The target is an H15 domain-containing protein from Osteoglossocephalai, and the starting design is a 120-residue nanobody. Every structure and outcome here comes from computation, with nothing measured at the bench.

Target sequence: MAEVAPAAPPKTAKKKTPKAVKPGPSVSELIVRAVAASNEKNGVSLASVKKALANGGYDVDKNKVRVKSAVKKLVANGKLVQTKGSGASGSFKMPKITETKHA

Starting design: QVQLQESGGGLVQAGGSLRLSCAASGSSVRDAINGWYRQAPGKQRELVAAIYPLGPTRYANSVKGRFTISRDNAANTVYLQMNSLKPEDTAVYYCNVQDYGSANDAEDYWGQGTQVTVSS

Predicted complex (target, then binder):
Amino acid sequence: MAEVAPAAPPKTAKKKTPKAVKPGPSVSELIVRAVAASNEKNGVSLASVKKALANGGYDVDKNKVRVKSAVKKLVANGKLVQTKGSGASGSFKMPKITETKHA
Amino acid sequence: QVQLQESGGGLVQAGGSLRLSCAASGSSVRDAINGWYRQAPGKQRELVAAIYPLGPTRYANSVKGRFTISRDNAANTVYLQMNSLKPEDTAVYYCNVQDYGSANDAEDYWGQGTQVTVSS
């Protein structure tokens, strides 16, 4: 019953889909979005990133290692900059983009 | 070797629209910071818009709400949609790629530029 049809709007049909398909954003994409949305000049803490992921519906408690590993990879690949701490602990910001360049 | 080819510039009346394209070869737009810069005569080259890997964007305040940067990973191409153009937008527009694969390899790559002229 609940898995078949929604009631009138905004009730969408509850999809009983396995997680065999990755149609949504990866945890790396979610992390980067959370960091990019922040205007903190000293960066966004890992705790704040986890909170943003949880608010968006990501199961942080089930995926603690995966979140930590993704943050470490993003820093190692230069897609995030760590402002405090080492490894996955600390604060993170987006790489700076220079507003004027000598050309 | 990385090569960037801009296209889509030209002459347009104020209030009009243009779409710039930047086709890249020798590198993947998916994994780089891609940007559009512009330079008017006598001025420094200034950021117009940028797009990070995984999607986040940045815009100069002067173009927010009017310009949209986007990326097509399959075509290895970056776009700048420019709406509600003003004479102040007149400049040579340059495509930029920043390779940040390691902390010490912050090299910029530039296209040759495309002229955008907005008349009153």

Numbering runs sequentially along each chain, without an antibody scheme. In the starting model, the target's loop from M94 to A103 lies across the nanobody, meeting I33 in CDR1, A50 and Y52 in CDR2, D108 in CDR3, and framework residues Y37, R45, L47 and W110. The binder's L54 and P56 rest on the target helix carrying V32, while its D31 and P53 meet the target's K79. This design is the first baseline, the best so far against which a variant is judged.

## Position 54: valine

Should L54V go into the next round?

Prediction: No; it seems to undermine binding severely.

The binder's L54, in CDR2, lies against the target's S28, E29 and V32. With valine, the complex has no reliable pose. Valine is also hydrophobic, but shorter and branched near the backbone, so it may not reach the helix.

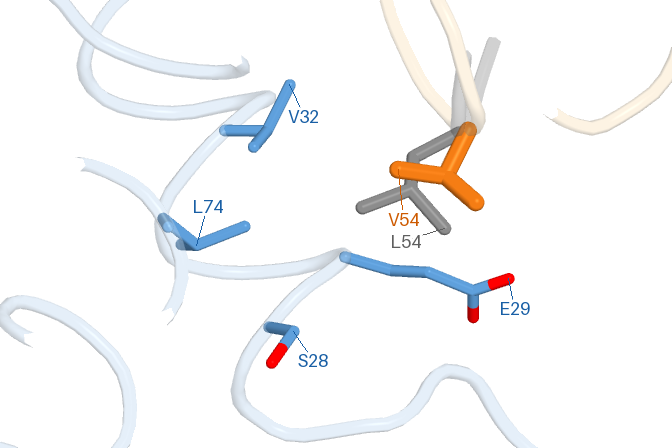
L54V overlaid on the baseline pose by target S28, E29, V32 and L74, with the old side chain gray, the new one orange and the target blue. Throughout, dashed lines are the polar contacts of just the one model drawn; only those that persist from model to model count as bonds in the text.

## Position 52: leucine

True or false: with Y52L, the nanobody binds less well than the baseline.

Prediction: True, and by a wide margin.

Y52, in CDR2, presses against the target's M94, P95 and I97 and hydrogen-bonds to the P95 backbone. The variant cannot be placed with confidence. Leucine has neither the flat ring nor the hydroxyl, and either loss could matter.

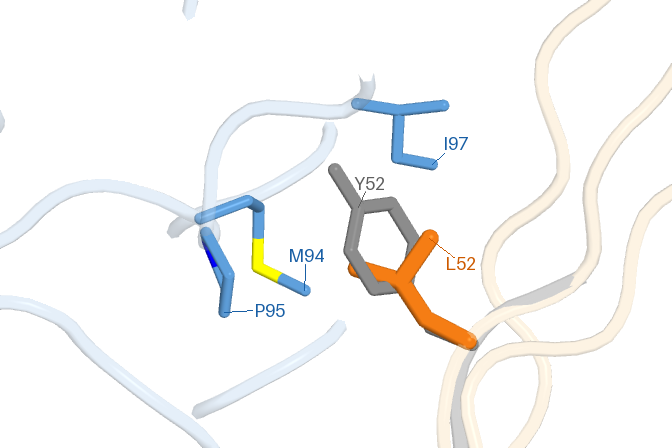
Y52L overlaid on the baseline pose near target M94, P95 and I97.

## Positions 33, 96 and 100

Is the variant with I33E, N96E and Y100N a worse binder than the baseline?

Prediction: Yes, much worse.

The binder's I33 sits against the target's I97, while N96 and Y100, in CDR3, only graze the target's K101 and G78. No dependable pose emerges. A charge beside hydrophobic I97 is a plausible cause, but the swaps cannot be separated.

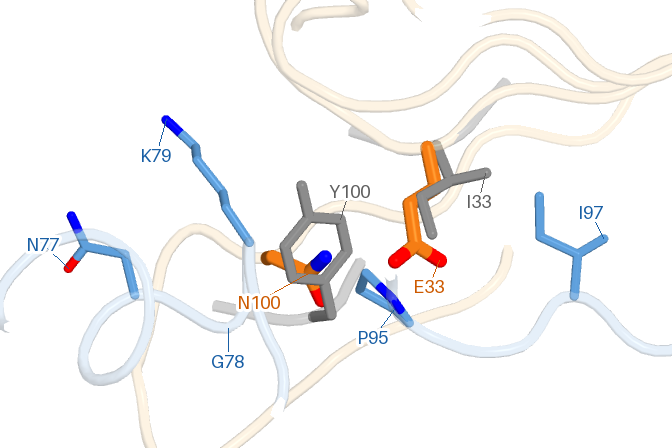
Y100N and I33E overlaid on the baseline pose near target G78, K79, P95 and I97.

## Position 28: isoleucine

Is S28I worth carrying forward?

Prediction: Yes; it seems to boost binding.

Neither serine nor isoleucine at this CDR1 position keeps a steady hold on the target, so contacts do not explain the gain. S28I joins the baseline.

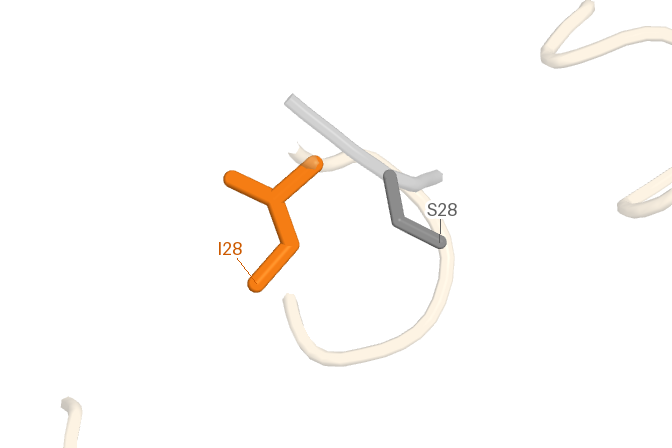
S28I on the binder, with no target residue close enough to draw.

## Positions 54, 100 and 101

True or false: L54K, Y100S and G101Q together weaken binding.

Prediction: True, binding falls sharply.

In the baseline, L54 lies on the target helix, Y100 rests on the target's P95, and G101, in CDR3, has no regular partner. The variant finds no convincing pose. Charging the helix contact or removing the ring from P95 could each be responsible.

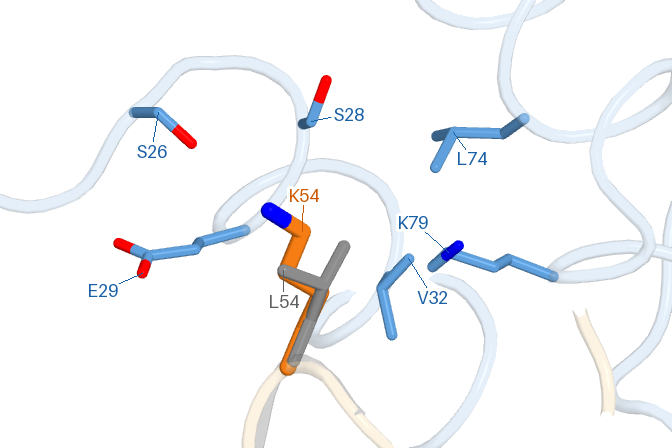
L54K overlaid on the baseline pose near target S28, E29, V32 and K79.

## Positions 54, 98 and 99

Does the variant with L54F, Q98L and D99L bind worse than the baseline?

Prediction: No, it binds better.

F54 keeps leucine's contacts with the target's S28, E29 and V32, and its backbone adds a hydrogen bond to R33. In CDR3, Q98 brushes the target's K96 and K101, L98 brushes only K96, and position 99 has no steady contact before or after. The larger ring may cover the helix better, though it cannot be credited alone. All three swaps enter the baseline.

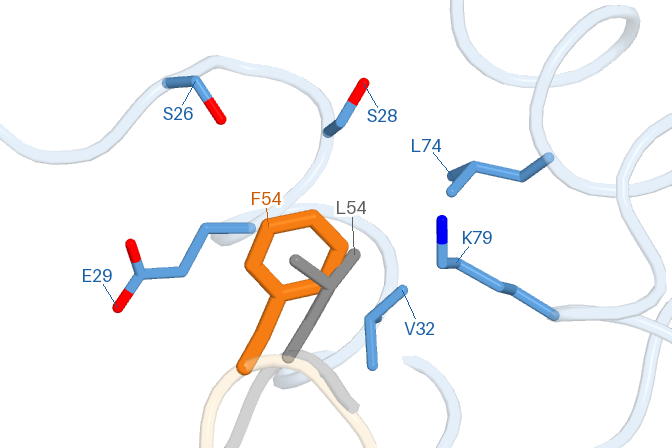
L54F beside target S28, E29, V32, L74 and K79.

## Positions 52, 54 and 100

Should Y52W, F54L and Y100R go forward together?

Prediction: No; they seem to damage binding badly.

The baseline has Y52 on the target's M94, P95 and I97, F54 on the helix, and Y100 against P95, hydrogen-bonded to the K96 backbone. The variant's placement is unreliable. Leucine at 54 held a pose earlier, so suspicion leans toward replacing the tyrosines that share P95.

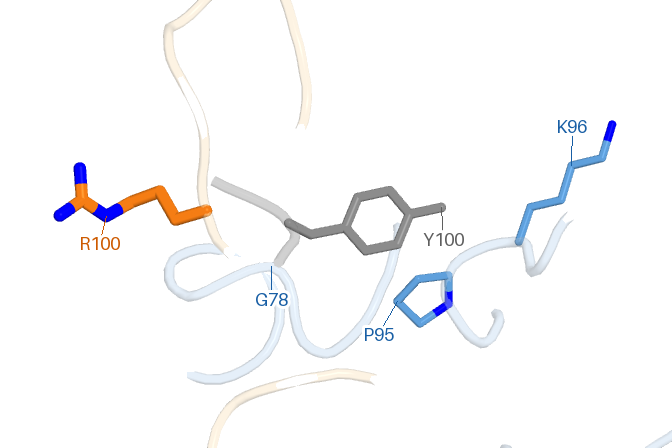
Y100R overlaid on the baseline pose near target G78, P95 and K96.

## Position 31: glutamate

True or false: D31E costs the nanobody some binding.

Prediction: False; it binds about as well.

Either acid at this CDR1 position forms a salt bridge with the target's K79, whose flexible side chain can probably accommodate both lengths. Framework Q44 also picks up the target's T100. The baseline keeps D31.

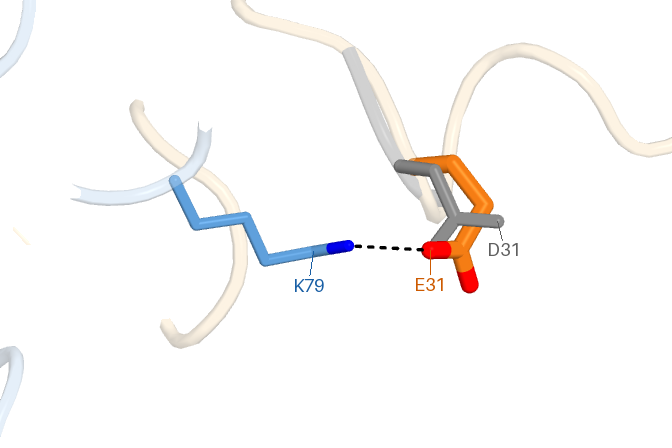
D31E next to target K79.

## Positions 54, 96 and 108

Is the variant with F54A, N96S and D108N worse than the baseline?

Prediction: Yes, far worse.

Before the swaps, F54 covers the target helix, N96 skims the target's K101, and D108 forms a salt bridge with that lysine. Afterward there is no trustworthy pose. Losing the ring and neutralizing the acid may both contribute.

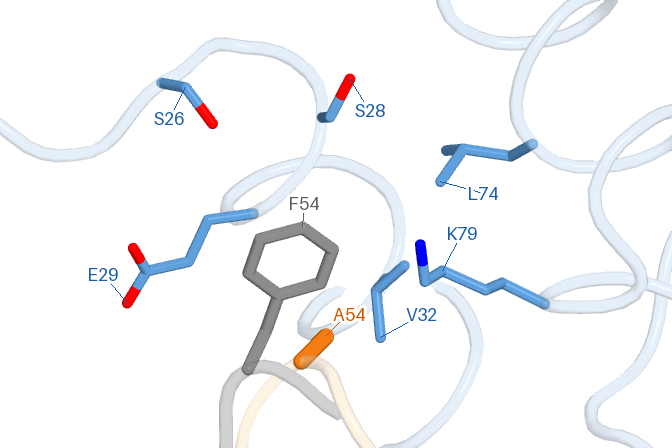
F54A overlaid on the baseline pose near target S28, E29, V32 and K79.

## Positions 33, 53 and 56

Do I33F, P53Q and P56H belong in the next round?

Prediction: No; binding seems to suffer greatly.

The binder's I33 touches the target's P95 and I97, P53 touches K79, and P56 meets V32, R33 and A36. The variant has no confident placement. Larger side chains may crowd these spots, and removing the prolines may loosen CDR2, but no swap is isolated.

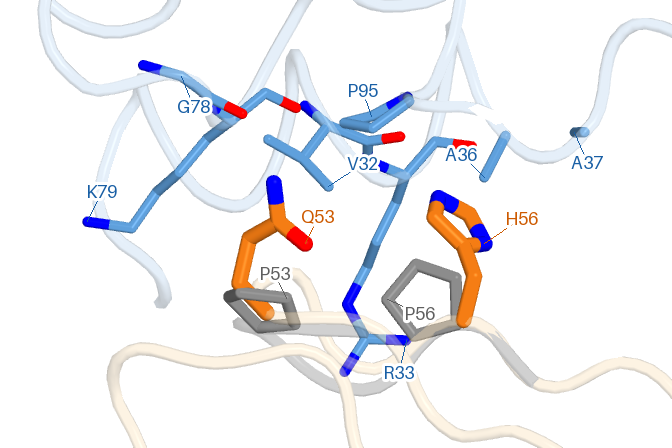
P56H and P53Q overlaid on the baseline pose near target V32, R33, A36 and K79.

## Position 108: glutamate

True or false: with D108E, the nanobody binds less well.

Prediction: False; it binds better now.

The salt bridge to the target's K101 remains, while the binder's Q44 gains contact with the target's T100, and R45 with K101. The longer acid may let this end of the target loop settle closer to the framework. The Q44 contact also appeared with D31E, without benefit, so it is unlikely to be the whole reason. D108E joins the baseline.

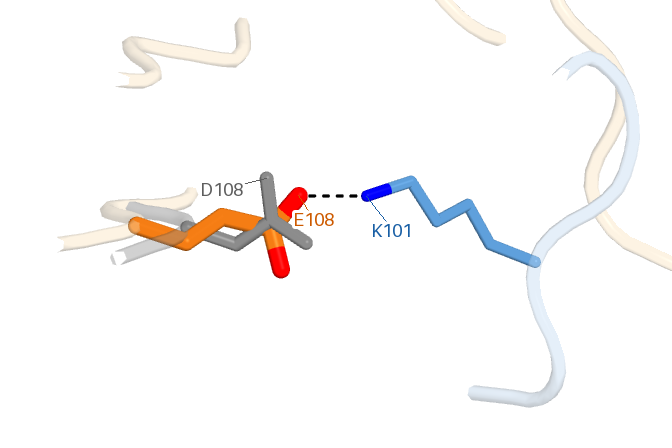
D108E next to target K101.

## Position 31: proline

Is the D31P variant a weaker binder than the baseline?

Prediction: Yes, it is weaker.

Proline still touches the target's K79 and adds N77, but it cannot form aspartate's salt bridge. Since glutamate was tolerated, the missing charge is a likely cause, though proline may also constrain CDR1. D31 stays.

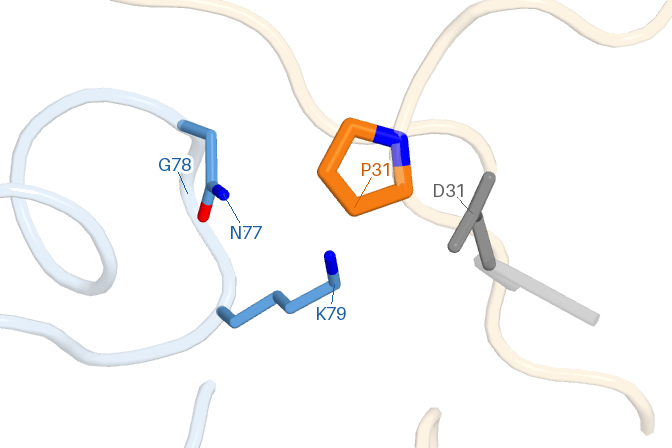
D31P near target N77, G78 and K79.

## Position 101: arginine

Should G101R be carried forward?

Prediction: Optional; binding seems about the same.

The binder's G101 grazes the target's N77 and G78, and arginine finds no lasting partner. Elsewhere, I33 gains the target's P95 while Y100 loses its hydrogen bond to K96. The new side chain may simply face solvent. The baseline is unchanged.

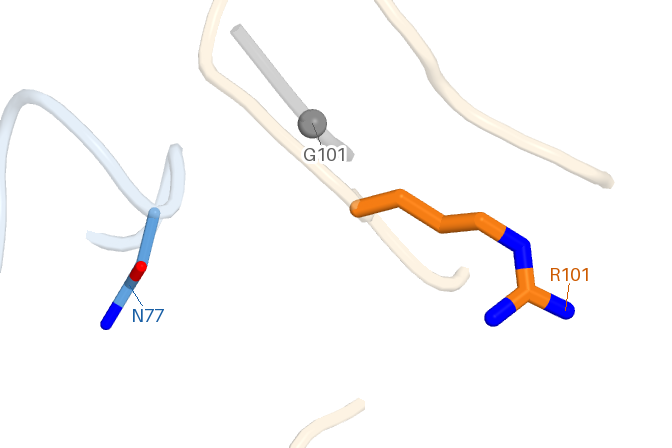
G101R near target N77.

## Position 30: glutamate

True or false: R30E weakens binding.

Prediction: False; it binds roughly as well.

This CDR1 position has no steady target contact with either charge, which probably explains the indifference. The binder's I33 again picks up the target's P95, to no evident benefit. R30 stays.

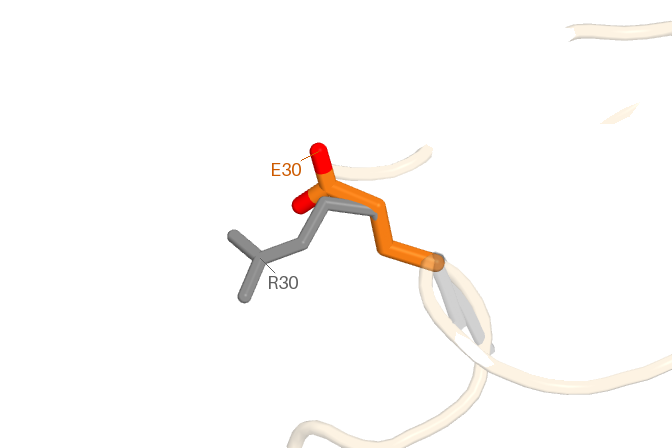
R30E on the binder, with no target residue close enough to draw.

## Position 108: lysine

Is the E108K variant worse than the baseline?

Prediction: Yes, it is worse.

The salt bridge with the target's K101 disappears, and like charges probably repel. The binder also loses the contacts of I33 with I97, Y37 with K101, and Q44 with T100. Its R58 gains a hydrogen bond to the target's A36 backbone and its Y100 leans on K96, but these apparently do not compensate. E108 stays.

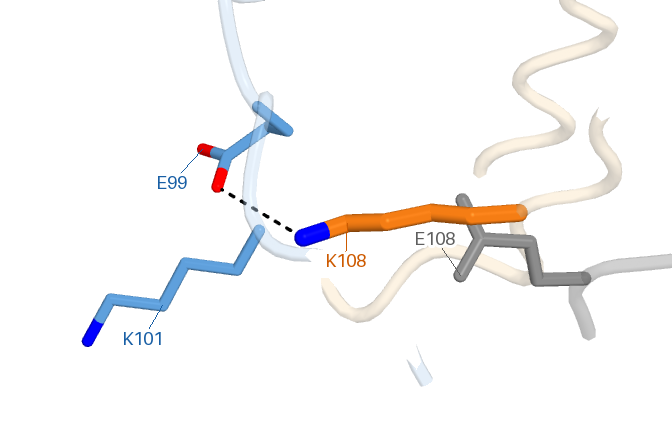
E108K near target E99 and K101.

## Position 101: alanine

Should G101A go into the next round?

Prediction: Optional; it seems to make little difference.

Like arginine, alanine gives up glycine's faint touch on the target's N77 and G78. Again I33 gains P95 and Y100 loses its bond to K96. Similar results from such different side chains suggest a permissive position. The baseline keeps glycine.

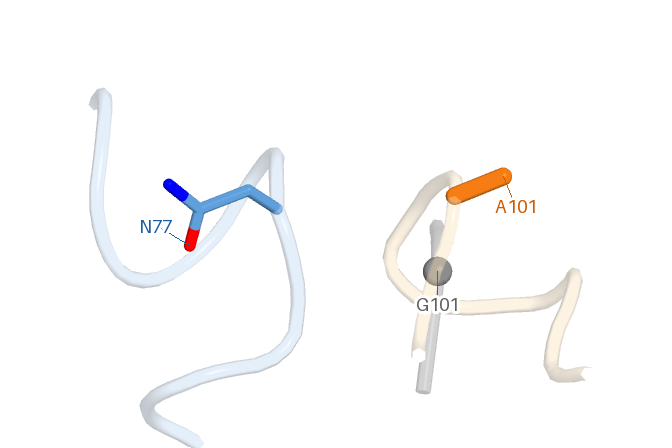
G101A near target N77.

## Position 54: histidine

True or false: with F54H, the nanobody binds less well.

Prediction: True, far less well.

In this baseline, F54 contacts the target's S28, E29, V32 and K79. Histidine yields no reliable pose. Its ring is smaller and more polar, which suggests that hydrophobic bulk matters more here than aromaticity.

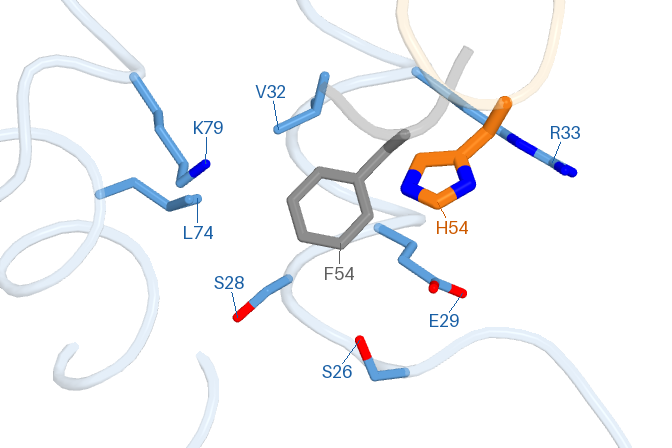
F54H overlaid on the baseline pose near target S28, E29, V32 and K79.

## Position 50: arginine

Is the A50R variant worse than the baseline?

Prediction: Yes, considerably worse.

A50, in CDR2, sits against the target's I97, which the binder's I33, L47 and Y52 also surround. With arginine, the complex cannot be modelled confidently. A long, charged side chain probably has no room in that hydrophobic cluster.

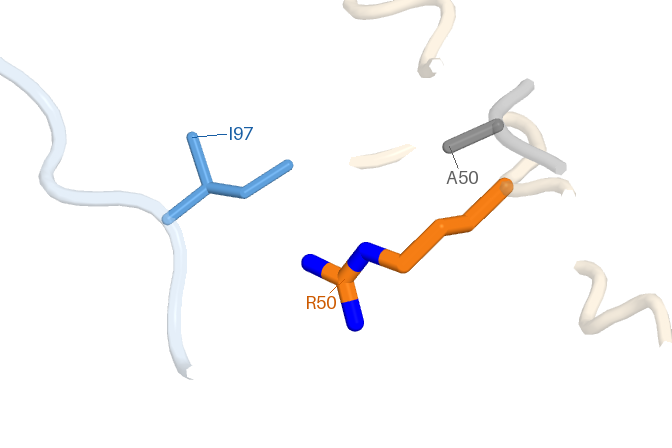
A50R overlaid on the baseline pose next to target I97.

## What this target wants

The best design carries S28I, L54F, Q98L, D99L and D108E. It has a confidently modelled interface and is predicted to bind far better than the start.

Final design: QVQLQESGGGLVQAGGSLRLSCAASGSIVRDAINGWYRQAPGKQRELVAAIYPFGPTRYANSVKGRFTISRDNAANTVYLQMNSLKPEDTAVYYCNVLLYGSANDAEEYWGQGTQVTVSS

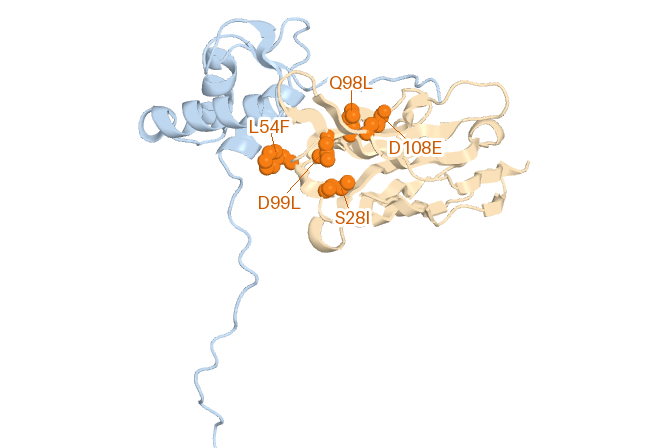
The final complex, with the target pale blue, the binder pale orange and the side chains that differ from the start as orange spheres.

The predictions favor a sizeable hydrophobic side chain at binder position 54, against the target helix. Phenylalanine and leucine both hold a pose, whereas valine and histidine each lose it. Around the target's P95 and I97, they favor tyrosine at 52 and a small residue at 50. Keeping the binder's I33, P53, P56 and Y100 looks prudent, although these were only changed in combination.

They also favor acids facing the target's lysines: aspartate or glutamate at 31 for K79, and preferably glutamate at 108 for K101. Framework residues Y37, Q44, R45, L47 and W110 hold the target's loop, partly through its backbone, and R58 pairs with the target's E99 in the final model, but none of these was varied.

Binder positions 30 and 101 appear tolerant, and I28 is predicted to help for reasons the contacts do not reveal. The changes to avoid, by these predictions, are shrinking 54 or making it polar, putting leucine at 52, crowding the target's I97 with charge, and giving up either lysine's acidic partner.